# Minibinder variants against a bacterial CRISPR-associated protein

The target is a bacterial CRISPR-associated protein: MKIQVTIQGITPLLMNRFTEHNEVAVSSGTSVNFKGDRGTPRQQAEPKRYADGDGKLYIPGPNIFACIIAAGTFHKAGKSKLTTLRTSLIPAGIMVDDLVCNLTDLDGDPLTEWEVDSRSVVIPSTGGRIMCHRPRVDVWAAKFTLDVDETMFSPSLVRAVVDDAGKKIGLGDFRPARKGPFGRFVVSRWEIVKDGGGLLQAA

The starting minibinder is: SEELVLMVRNAKDAYFDPDFSLETLRAYLEYIARKSGPRARELYLKALEAMETVPPEEMLERFRELSEELAQ

Predicted structure:
Amino acid sequence: MKIQVTIQGITPLLMNRFTEHNEVAVSSGTSVNFKGDRGTPRQQAEPKRYADGDGKLYIPGPNIFACIIAAGTFHKAGKSKLTTLRTSLIPAGIMVDDLVCNLTDLDGDPLTEWEVDSRSVVIPSTGGRIMCHRPRVDVWAAKFTLDVDETMFSPSLVRAVVDDAGKKIGLGDFRPARKGPFGRFVVSRWEIVKDGGGLLQAA
Amino acid sequence: SEELVLMVRNAKDAYFDPDFSLETLRAYLEYIARKSGPRARELYLKALEAMETVPPEEMLERFRELSEELAQ
Repeated sequence: MKIQVTIQGITPLLMNRFTEHNEVAVSSGTSVNFKGDRGTPRQQAEPKRYADGDGKLYIPGPNIFACIIAAGTFHKAGKSKLTTLRTSLIPAGIMVDDLVCNLTDLDGDPLTEWEVDSRSVVIPSTGGRIMCHRPRVDVWAAKFTLDVDETMFSPSLVRAVVDDAGKKIGLGDFRPARKGPFGRFVVSRWEIVKDGGGLLQAA
Repeated sequence: SEELVLMVRNAKDAYFDPDFSLETLRAYLEYIARKSGPRARELYLKALEAMETVPPEEMLERFRELSEELAQ
């Protein structure tokens, strides 16, 4: 069973893609201090966006999947939560078909524009403050397809999980699951397709 | 090939996301690999094998190697 979903952001989306800068820090086991590569606020934010080669903004399919899995903590199958600290039933019967979920405006047109969000953050290792510059998208929607095993999950249960994913978990940085206000959404389209248009056209 | 590069980048970003378990990422990659074309499937299978055999501290370099292979 396939479910075609449109989500509509109700708070801005804040992007913080794992960058090459963070890649150096992970490889060396140290936090890299970045005085030499600061650039303008926009230059610092730009690498952190999720954008394809044409500049079209997107949400990675894995991020949608993780959001839905995390929302499973609020729902049960029988006596057990769908998601616990150690495991989740969701991957066995609910999948996201899309590798890349393009961001659109409310009219469905592709988004390429974004704003710089600049916030003071505390560096955990030093206690000092730096300005953090991240891409922000104020008005956004996204479309994706769910592949659901209807023998494990009813469409109504899946919808309840996705609704809580938008309300309680969110997408992107500084989202509700991280005690932030960003990345909240609601479902604006929920269309069940029984004969499944399998999406084999990644790349 | 740009879409394939994004696929490897998305897998890498998910692997290093503290909110994403390795079990969950493996399940996602296995699902996508079965639905993908031959080249994308090959890449996801290489990533899945690496997740089981390559030490975590070396995984960043493995993802870089996969990305470079695609750029050729």

All structures and binding effects here are computed predictions, not experimental measurements.

## Candidate 1: R9M+D13P+D19N

With R9M+D13P+D19N, predicted affinity falls sharply, and the starting design remains the reference. In that design, binder R9 and D13 on helix 1 both lie against target R17, with D13 forming a salt bridge, while binder loop residue D19 pairs with target R175 and R178. The variant cannot be placed reliably on the target. Removing both acids and putting proline in a helix could each hurt, but the effects cannot be separated.

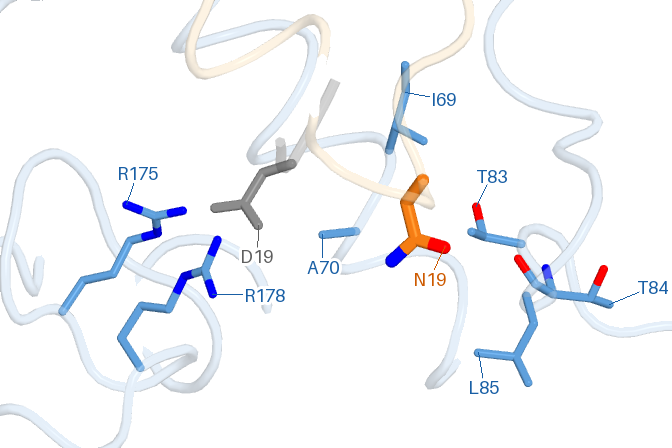
D19N, with the variant laid onto the earlier pose, shows the old side chain in gray, the new in orange and target residues, including R175 and R178, in blue. Dashes in these pictures mark polar contacts in a single prediction; the text goes by what most predictions agree on, which may be fewer bonds.

## Candidate 2: F20V

Owing to F20V, the modelled complex strengthens greatly, and this becomes the reference. In the binder's loop, phenylalanine rests on target P62 and A66, whereas valine sits against P62 and N63. Binder T24 now reaches target A66, and binder D17 hydrogen-bonds to target N63, although helix 1 gives up some contacts. The smaller side chain probably lets the loop and helix 2 settle more closely.

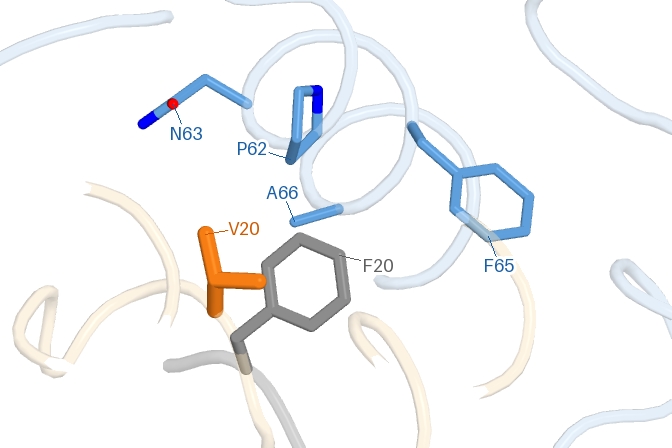
F20V is shown beside target P62, N63, F65 and A66.

## Candidate 3: R9D+N10M+Y28F

The predicted effect of R9D+N10M+Y28F is weaker binding, so the reference stands. Binder D9 replaces a like-charge encounter with target R17 by a salt bridge, but binder D13 loses its own bridge to that arginine. Binder M10 and F28 add nonpolar packing while giving up hydrogen bonds to the backbone of target L99 and D98, respectively. No single mutation can be blamed from this comparison.

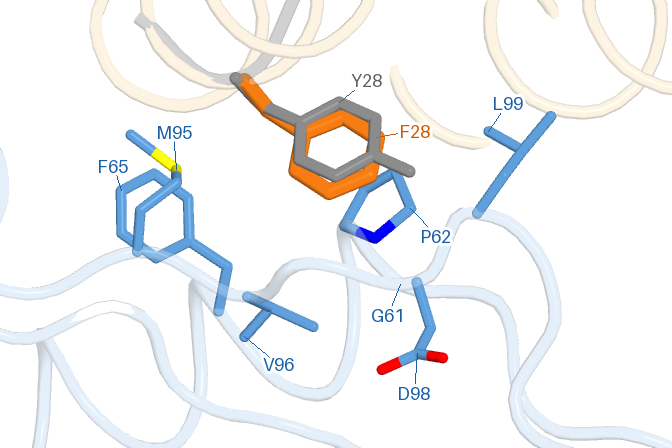
Y28F is shown with target G61, P62, F65, D98 and L99.

## Candidate 4: N10H

Given N10H, binding is expected to diminish, and the mutation is dropped. Binder N10, on helix 1, hydrogen-bonds to the backbone of target L99. Histidine instead leans on target Y58, L99 and V100, while binder L6 and M7 lose their packing on Y58 and L99. The ring may displace its neighbours from this patch.

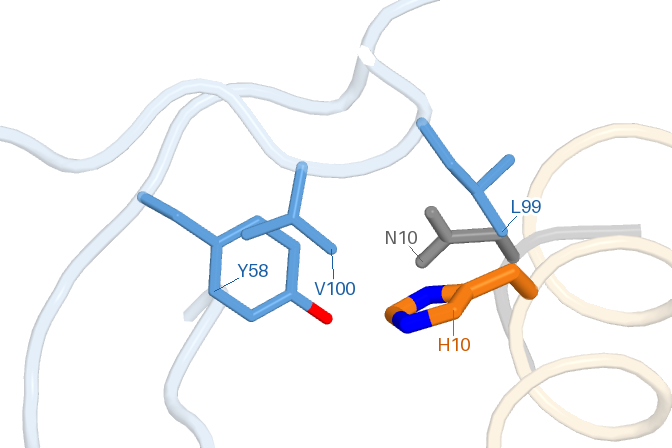
N10H is shown next to target Y58, L99 and V100.

## Candidate 5: E3I+K12W+E23T

In terms of predicted binding, E3I+K12W+E23T makes the binder far inferior to the reference. Binder E3 and E23 only graze the target, and their replacements make no lasting contact. Binder W12 removes a positive charge near target R17 but merely brushes target F18. Elsewhere, binder V20 comes off target P62. These modest changes do not readily explain so large a drop.

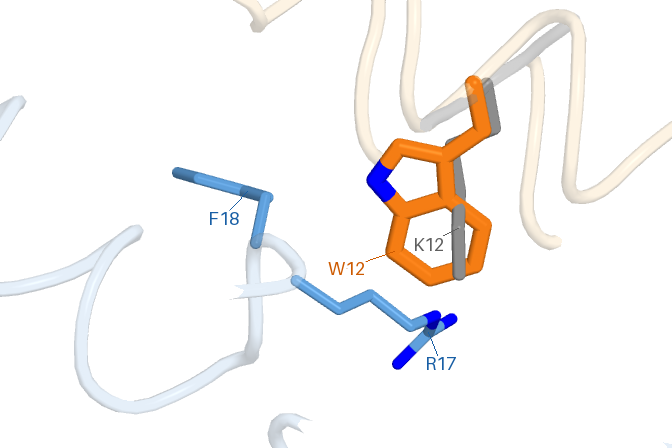
K12W is shown near target R17 and F18.

## Candidate 6: P18Q

The thing to know about P18Q is that it greatly weakens the computed interaction. Binder P18, in the loop, hardly reaches target R178. Glutamine contacts target N63, A66, L171 and R175 and hydrogen-bonds to the G170 backbone, yet binder L6 and R9 lose contacts with target Y58, R17 and A51. Proline may hold the loop in a shape that seats helix 1, and it stays.

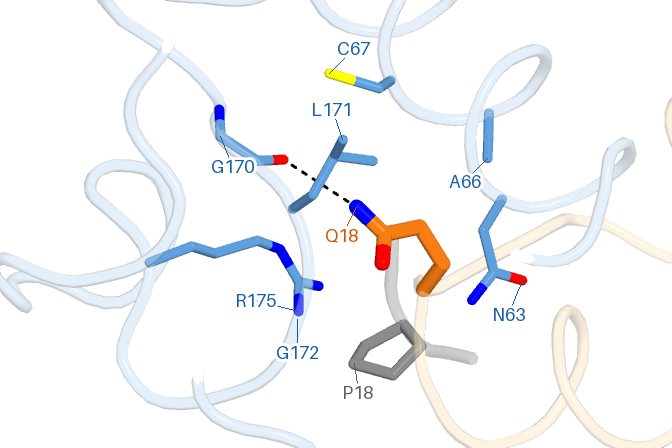
P18Q, with the old binder laid onto the new pose, is shown among target N63, A66, G170, L171 and R175.

## Candidate 7: Y28A

With Y28A, predicted affinity is much worse than the reference's. Binder Y28, on helix 2, covers target G61, P62 and F65 and hydrogen-bonds to the D98 backbone. Alanine retains only the F65 contact, which suggests that a methyl group leaves too much of this surface uncovered.

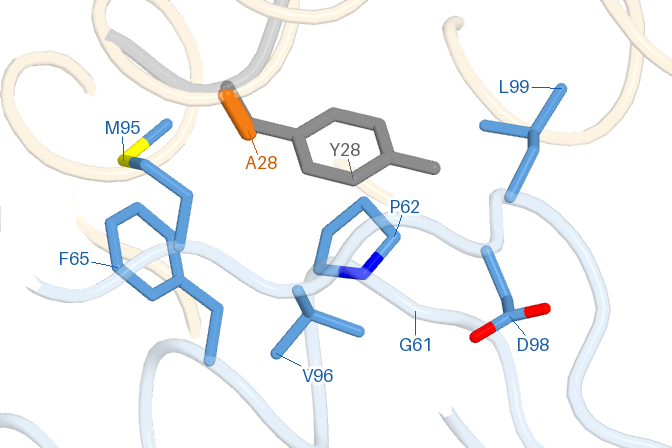
Y28A is shown facing target G61, P62, F65 and D98.

## Candidate 8: E23A

After E23A, the modelled complex holds about as well as before, and the reference is unchanged. Binder E23, on helix 2, only skims target R86, and alanine has no persistent partner. The acid appears to contribute little.

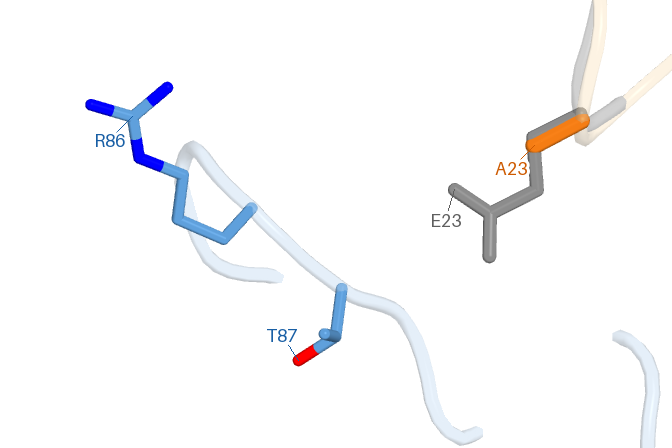
E23A is shown near target R86 and T87.

## Candidate 9: Y28R

The expected effect of Y28R is much weaker binding, so tyrosine stays. Arginine still lies across target G61, P62 and F65, and it hydrogen-bonds to the backbone of V96 as well as D98. However, binder L6, R9 and Y31 lose packing on target Y58, R17 and D97, respectively. A flexible, charged chain seems a poor substitute for a ring on this largely nonpolar patch.

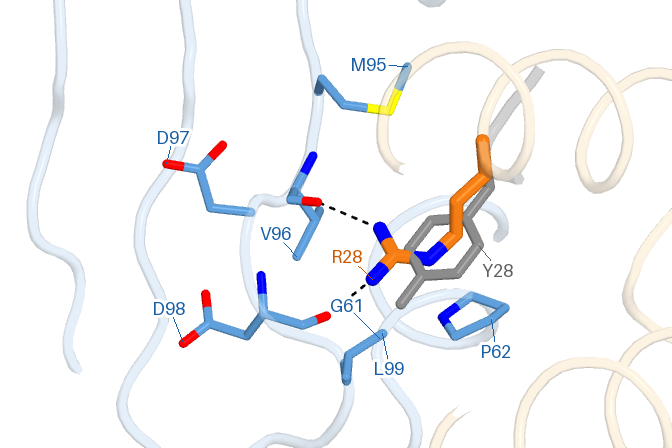
Y28R is shown with target G61, P62, V96 and D98.

## Candidate 10: D13E

Given D13E, the model expects greatly diminished binding, and aspartate is kept. Glutamate preserves the salt bridge to target R17 and also touches target F18, but binder L6 and R9 slip off target Y58 and R17. The charge is identical, so the extra length is the plausible cause, perhaps by nudging helix 1 out of position.

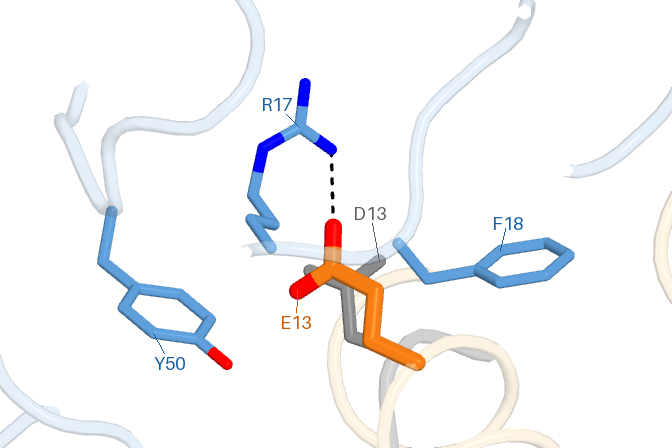
D13E is shown beside target R17, F18 and Y50.

## Candidate 11: E3Q

For predicted binding, E3Q puts the binder on par with the reference and is not carried forward. At this position early in helix 1, both side chains make only glancing contact with target L99, so the charge seems unimportant.

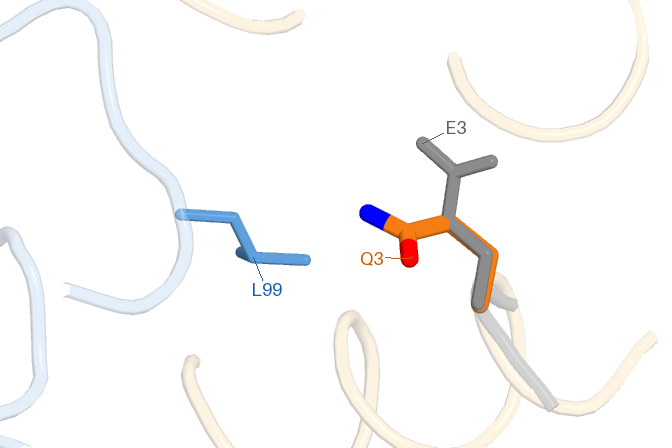
E3Q is shown near target L99.

## Candidate 12: N10E

The point about N10E is that it weakens the predicted interaction, leaving the reference in place. Glutamate hydrogen-bonds to target Y58 and rests against Y58 and L99, but lacks asparagine's bond to the L99 backbone. Placing a charge against these largely nonpolar side chains may cost more than the new contacts return.

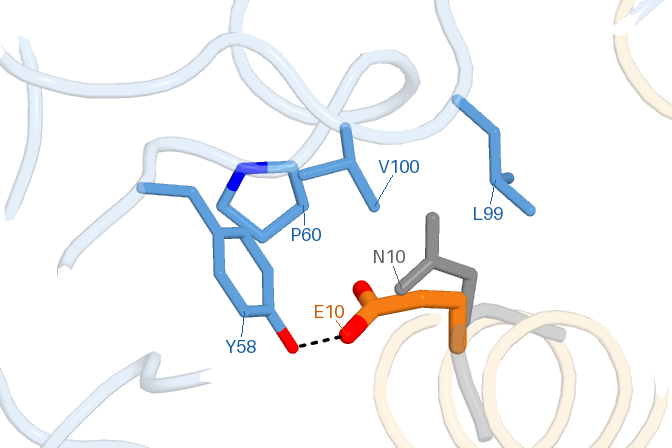
N10E is shown among target Y58, P60, L99 and V100.

## Candidate 13: I32Q

With I32Q, predicted affinity improves, and the reference now carries F20V+I32Q. Binder I32, on helix 2, sits at the edge of contact with target V96, D97 and L99. Glutamine hydrogen-bonds to the backbone of V96 and D97, and binder R9 regains a hydrogen bond to target Y58. The amide probably satisfies exposed backbone groups that isoleucine cannot.

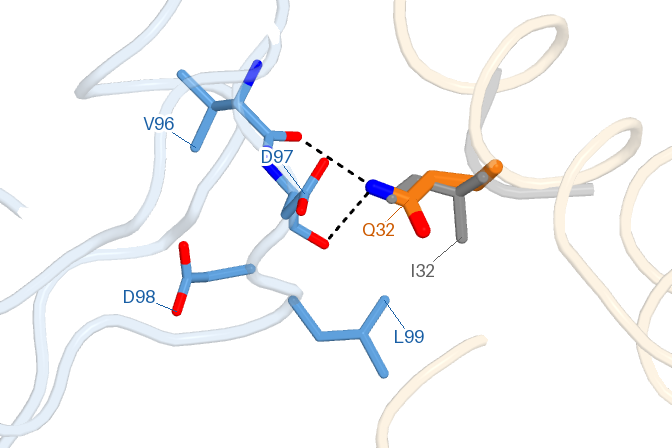
I32Q is shown alongside target V96, D97, D98 and L99.

## Candidate 14: Y28F

Following Y28F, the modelled complex is about as stable as before, and the reference keeps tyrosine. Phenylalanine loses the hydrogen bond to the target D98 backbone, but retains G61, P62 and F65 and adds L99. Binder A27 also meets target F65. The hydroxyl appears dispensable when the ring is present.

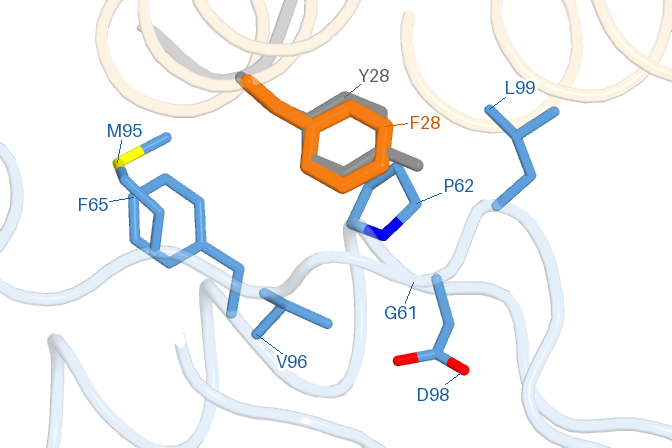
Y28F is shown against target G61, P62, F65 and L99.

## Candidate 15: Y28R

The predicted effect of Y28R, now alongside binder Q32, is weaker binding, and it is not kept. Arginine again preserves tyrosine's packing and bonds to the backbone of target V96 and D98, while Q32 loses its bond to V96. The two may compete, although arginine also fares badly without Q32, which points to a poor fit at position 28 itself.

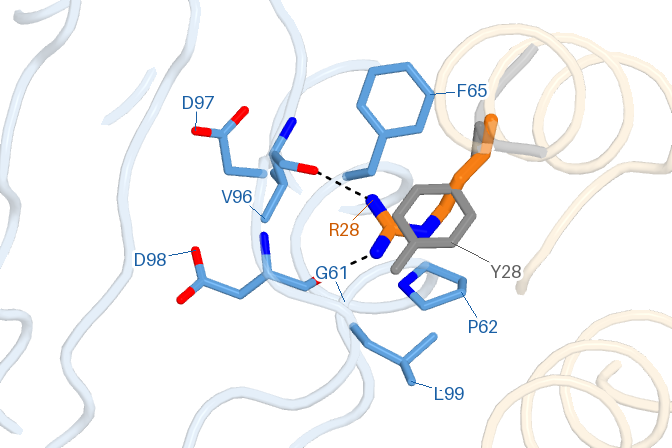
Y28R is shown beside target F65, V96, D97 and D98.

## Candidate 16: K12R

Given K12R, expected binding is essentially unaltered, and lysine stays. This helix 1 position exchanges a salt bridge with target E20 for one with target E23, while remaining near the like charge of target R17. The electrostatic balance is presumably similar.

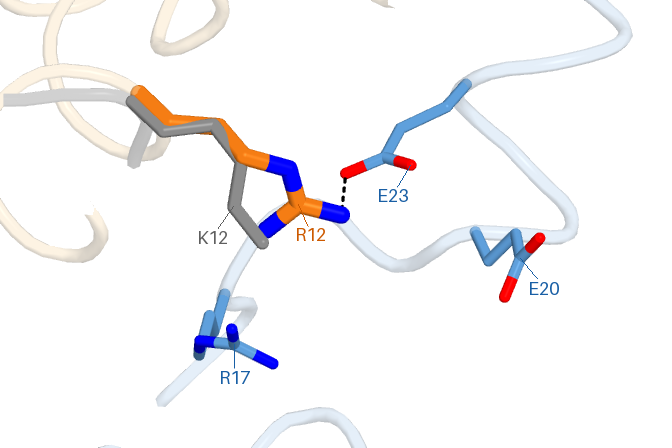
K12R is shown with target R17, E20 and E23.

## Candidate 17: N10V+Y28F+L70A

In computed binding, N10V+Y28F+L70A makes the binder superior to the reference, and all three mutations are carried forward. Binder V10 keeps asparagine's packing on target P62 and L99 without the backbone hydrogen bond. Binder F28 trades its predecessor's bond to target D98 for contact with L99. Position 70, on helix 4, has no stable target contact either way. A more nonpolar surface around L99 may help, but Y28F alone is neutral, and neither N10V nor L70A is tested separately.

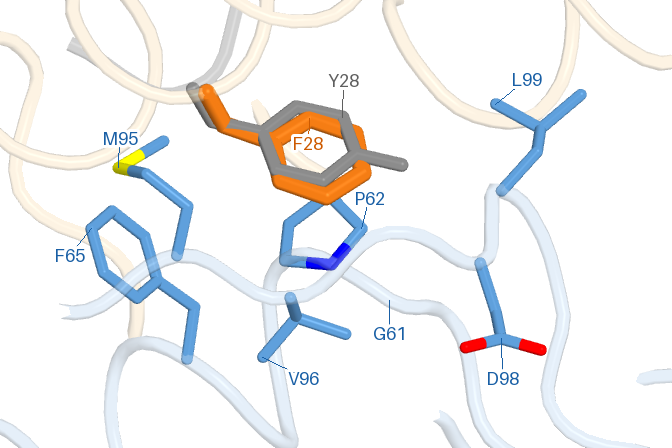
Y28F is shown among target G61, P62, F65, D98 and L99.

## Candidate 18: D13T

The thing to know about D13T is that it leaves the predicted interaction about the same, so the reference holds. Threonine still lies against target R17 but cannot form the salt bridge. Binder K12 meanwhile leaves the vicinity of R17 and pairs with target E23, which may compensate. Read alongside D13E, this suggests that length matters more than charge at position 13.

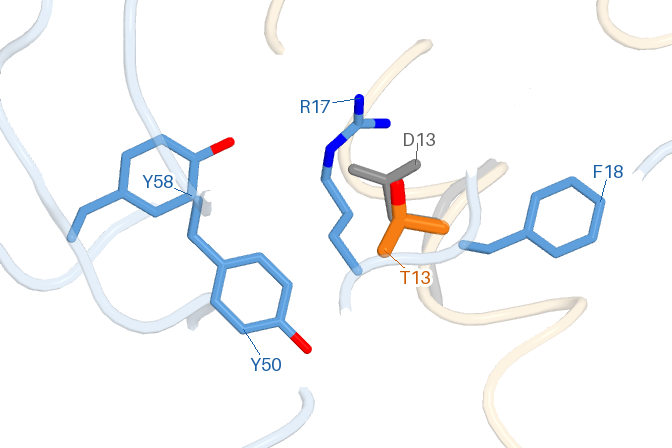
D13T is shown near target R17, F18, Y50 and Y58.

## The final design and what the target favors

The best design is candidate 17, which carries N10V+F20V+Y28F+I32Q+L70A and is predicted to bind far better than the start, with a confidently modelled interface.

Its sequence is: SEELVLMVRVAKDAYFDPDVSLETLRAFLEYQARKSGPRARELYLKALEAMETVPPEEMLERFRELSEEAAQ

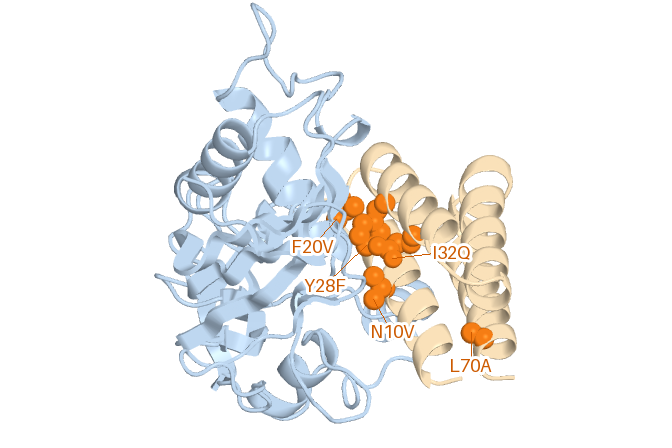
The whole final complex is shown with the target in pale blue, the binder in pale orange and the side chains that differ from the start as orange spheres.

On helix 2, the predictions favor an aromatic ring at binder position 28, either tyrosine or phenylalanine, over target G61, P62 and F65. They prefer glutamine to isoleucine at 32, where it can bond to the target backbone at D97. Binder T24 contacts target F65, A66 and I69, and binder Y31 bonds to target D97 and D147, though neither position is varied.

In the binder's loop, they favor valine over phenylalanine at 20, against target P62 and N63, and proline over glutamine at 18. Binder D19 pairs with target R175 and R178, so an acid looks suitable there, although its contribution is never isolated.

On helix 1, the predictions favor compact side chains: aspartate or threonine at 13 against target R17, and a small uncharged residue at 10 against target P62 and L99, with valine supported only in combination. Binder positions 3, 12 and 23 tolerate the mild single mutations tried, but not E3I+K12W+E23T.

The substitutions to avoid are alanine or arginine at 28, histidine or glutamate at 10, glutamate at 13 and glutamine at 18. Several of these add local contacts while others disappear elsewhere, so the predictions seem to favor side chains that fit without unseating their neighbours.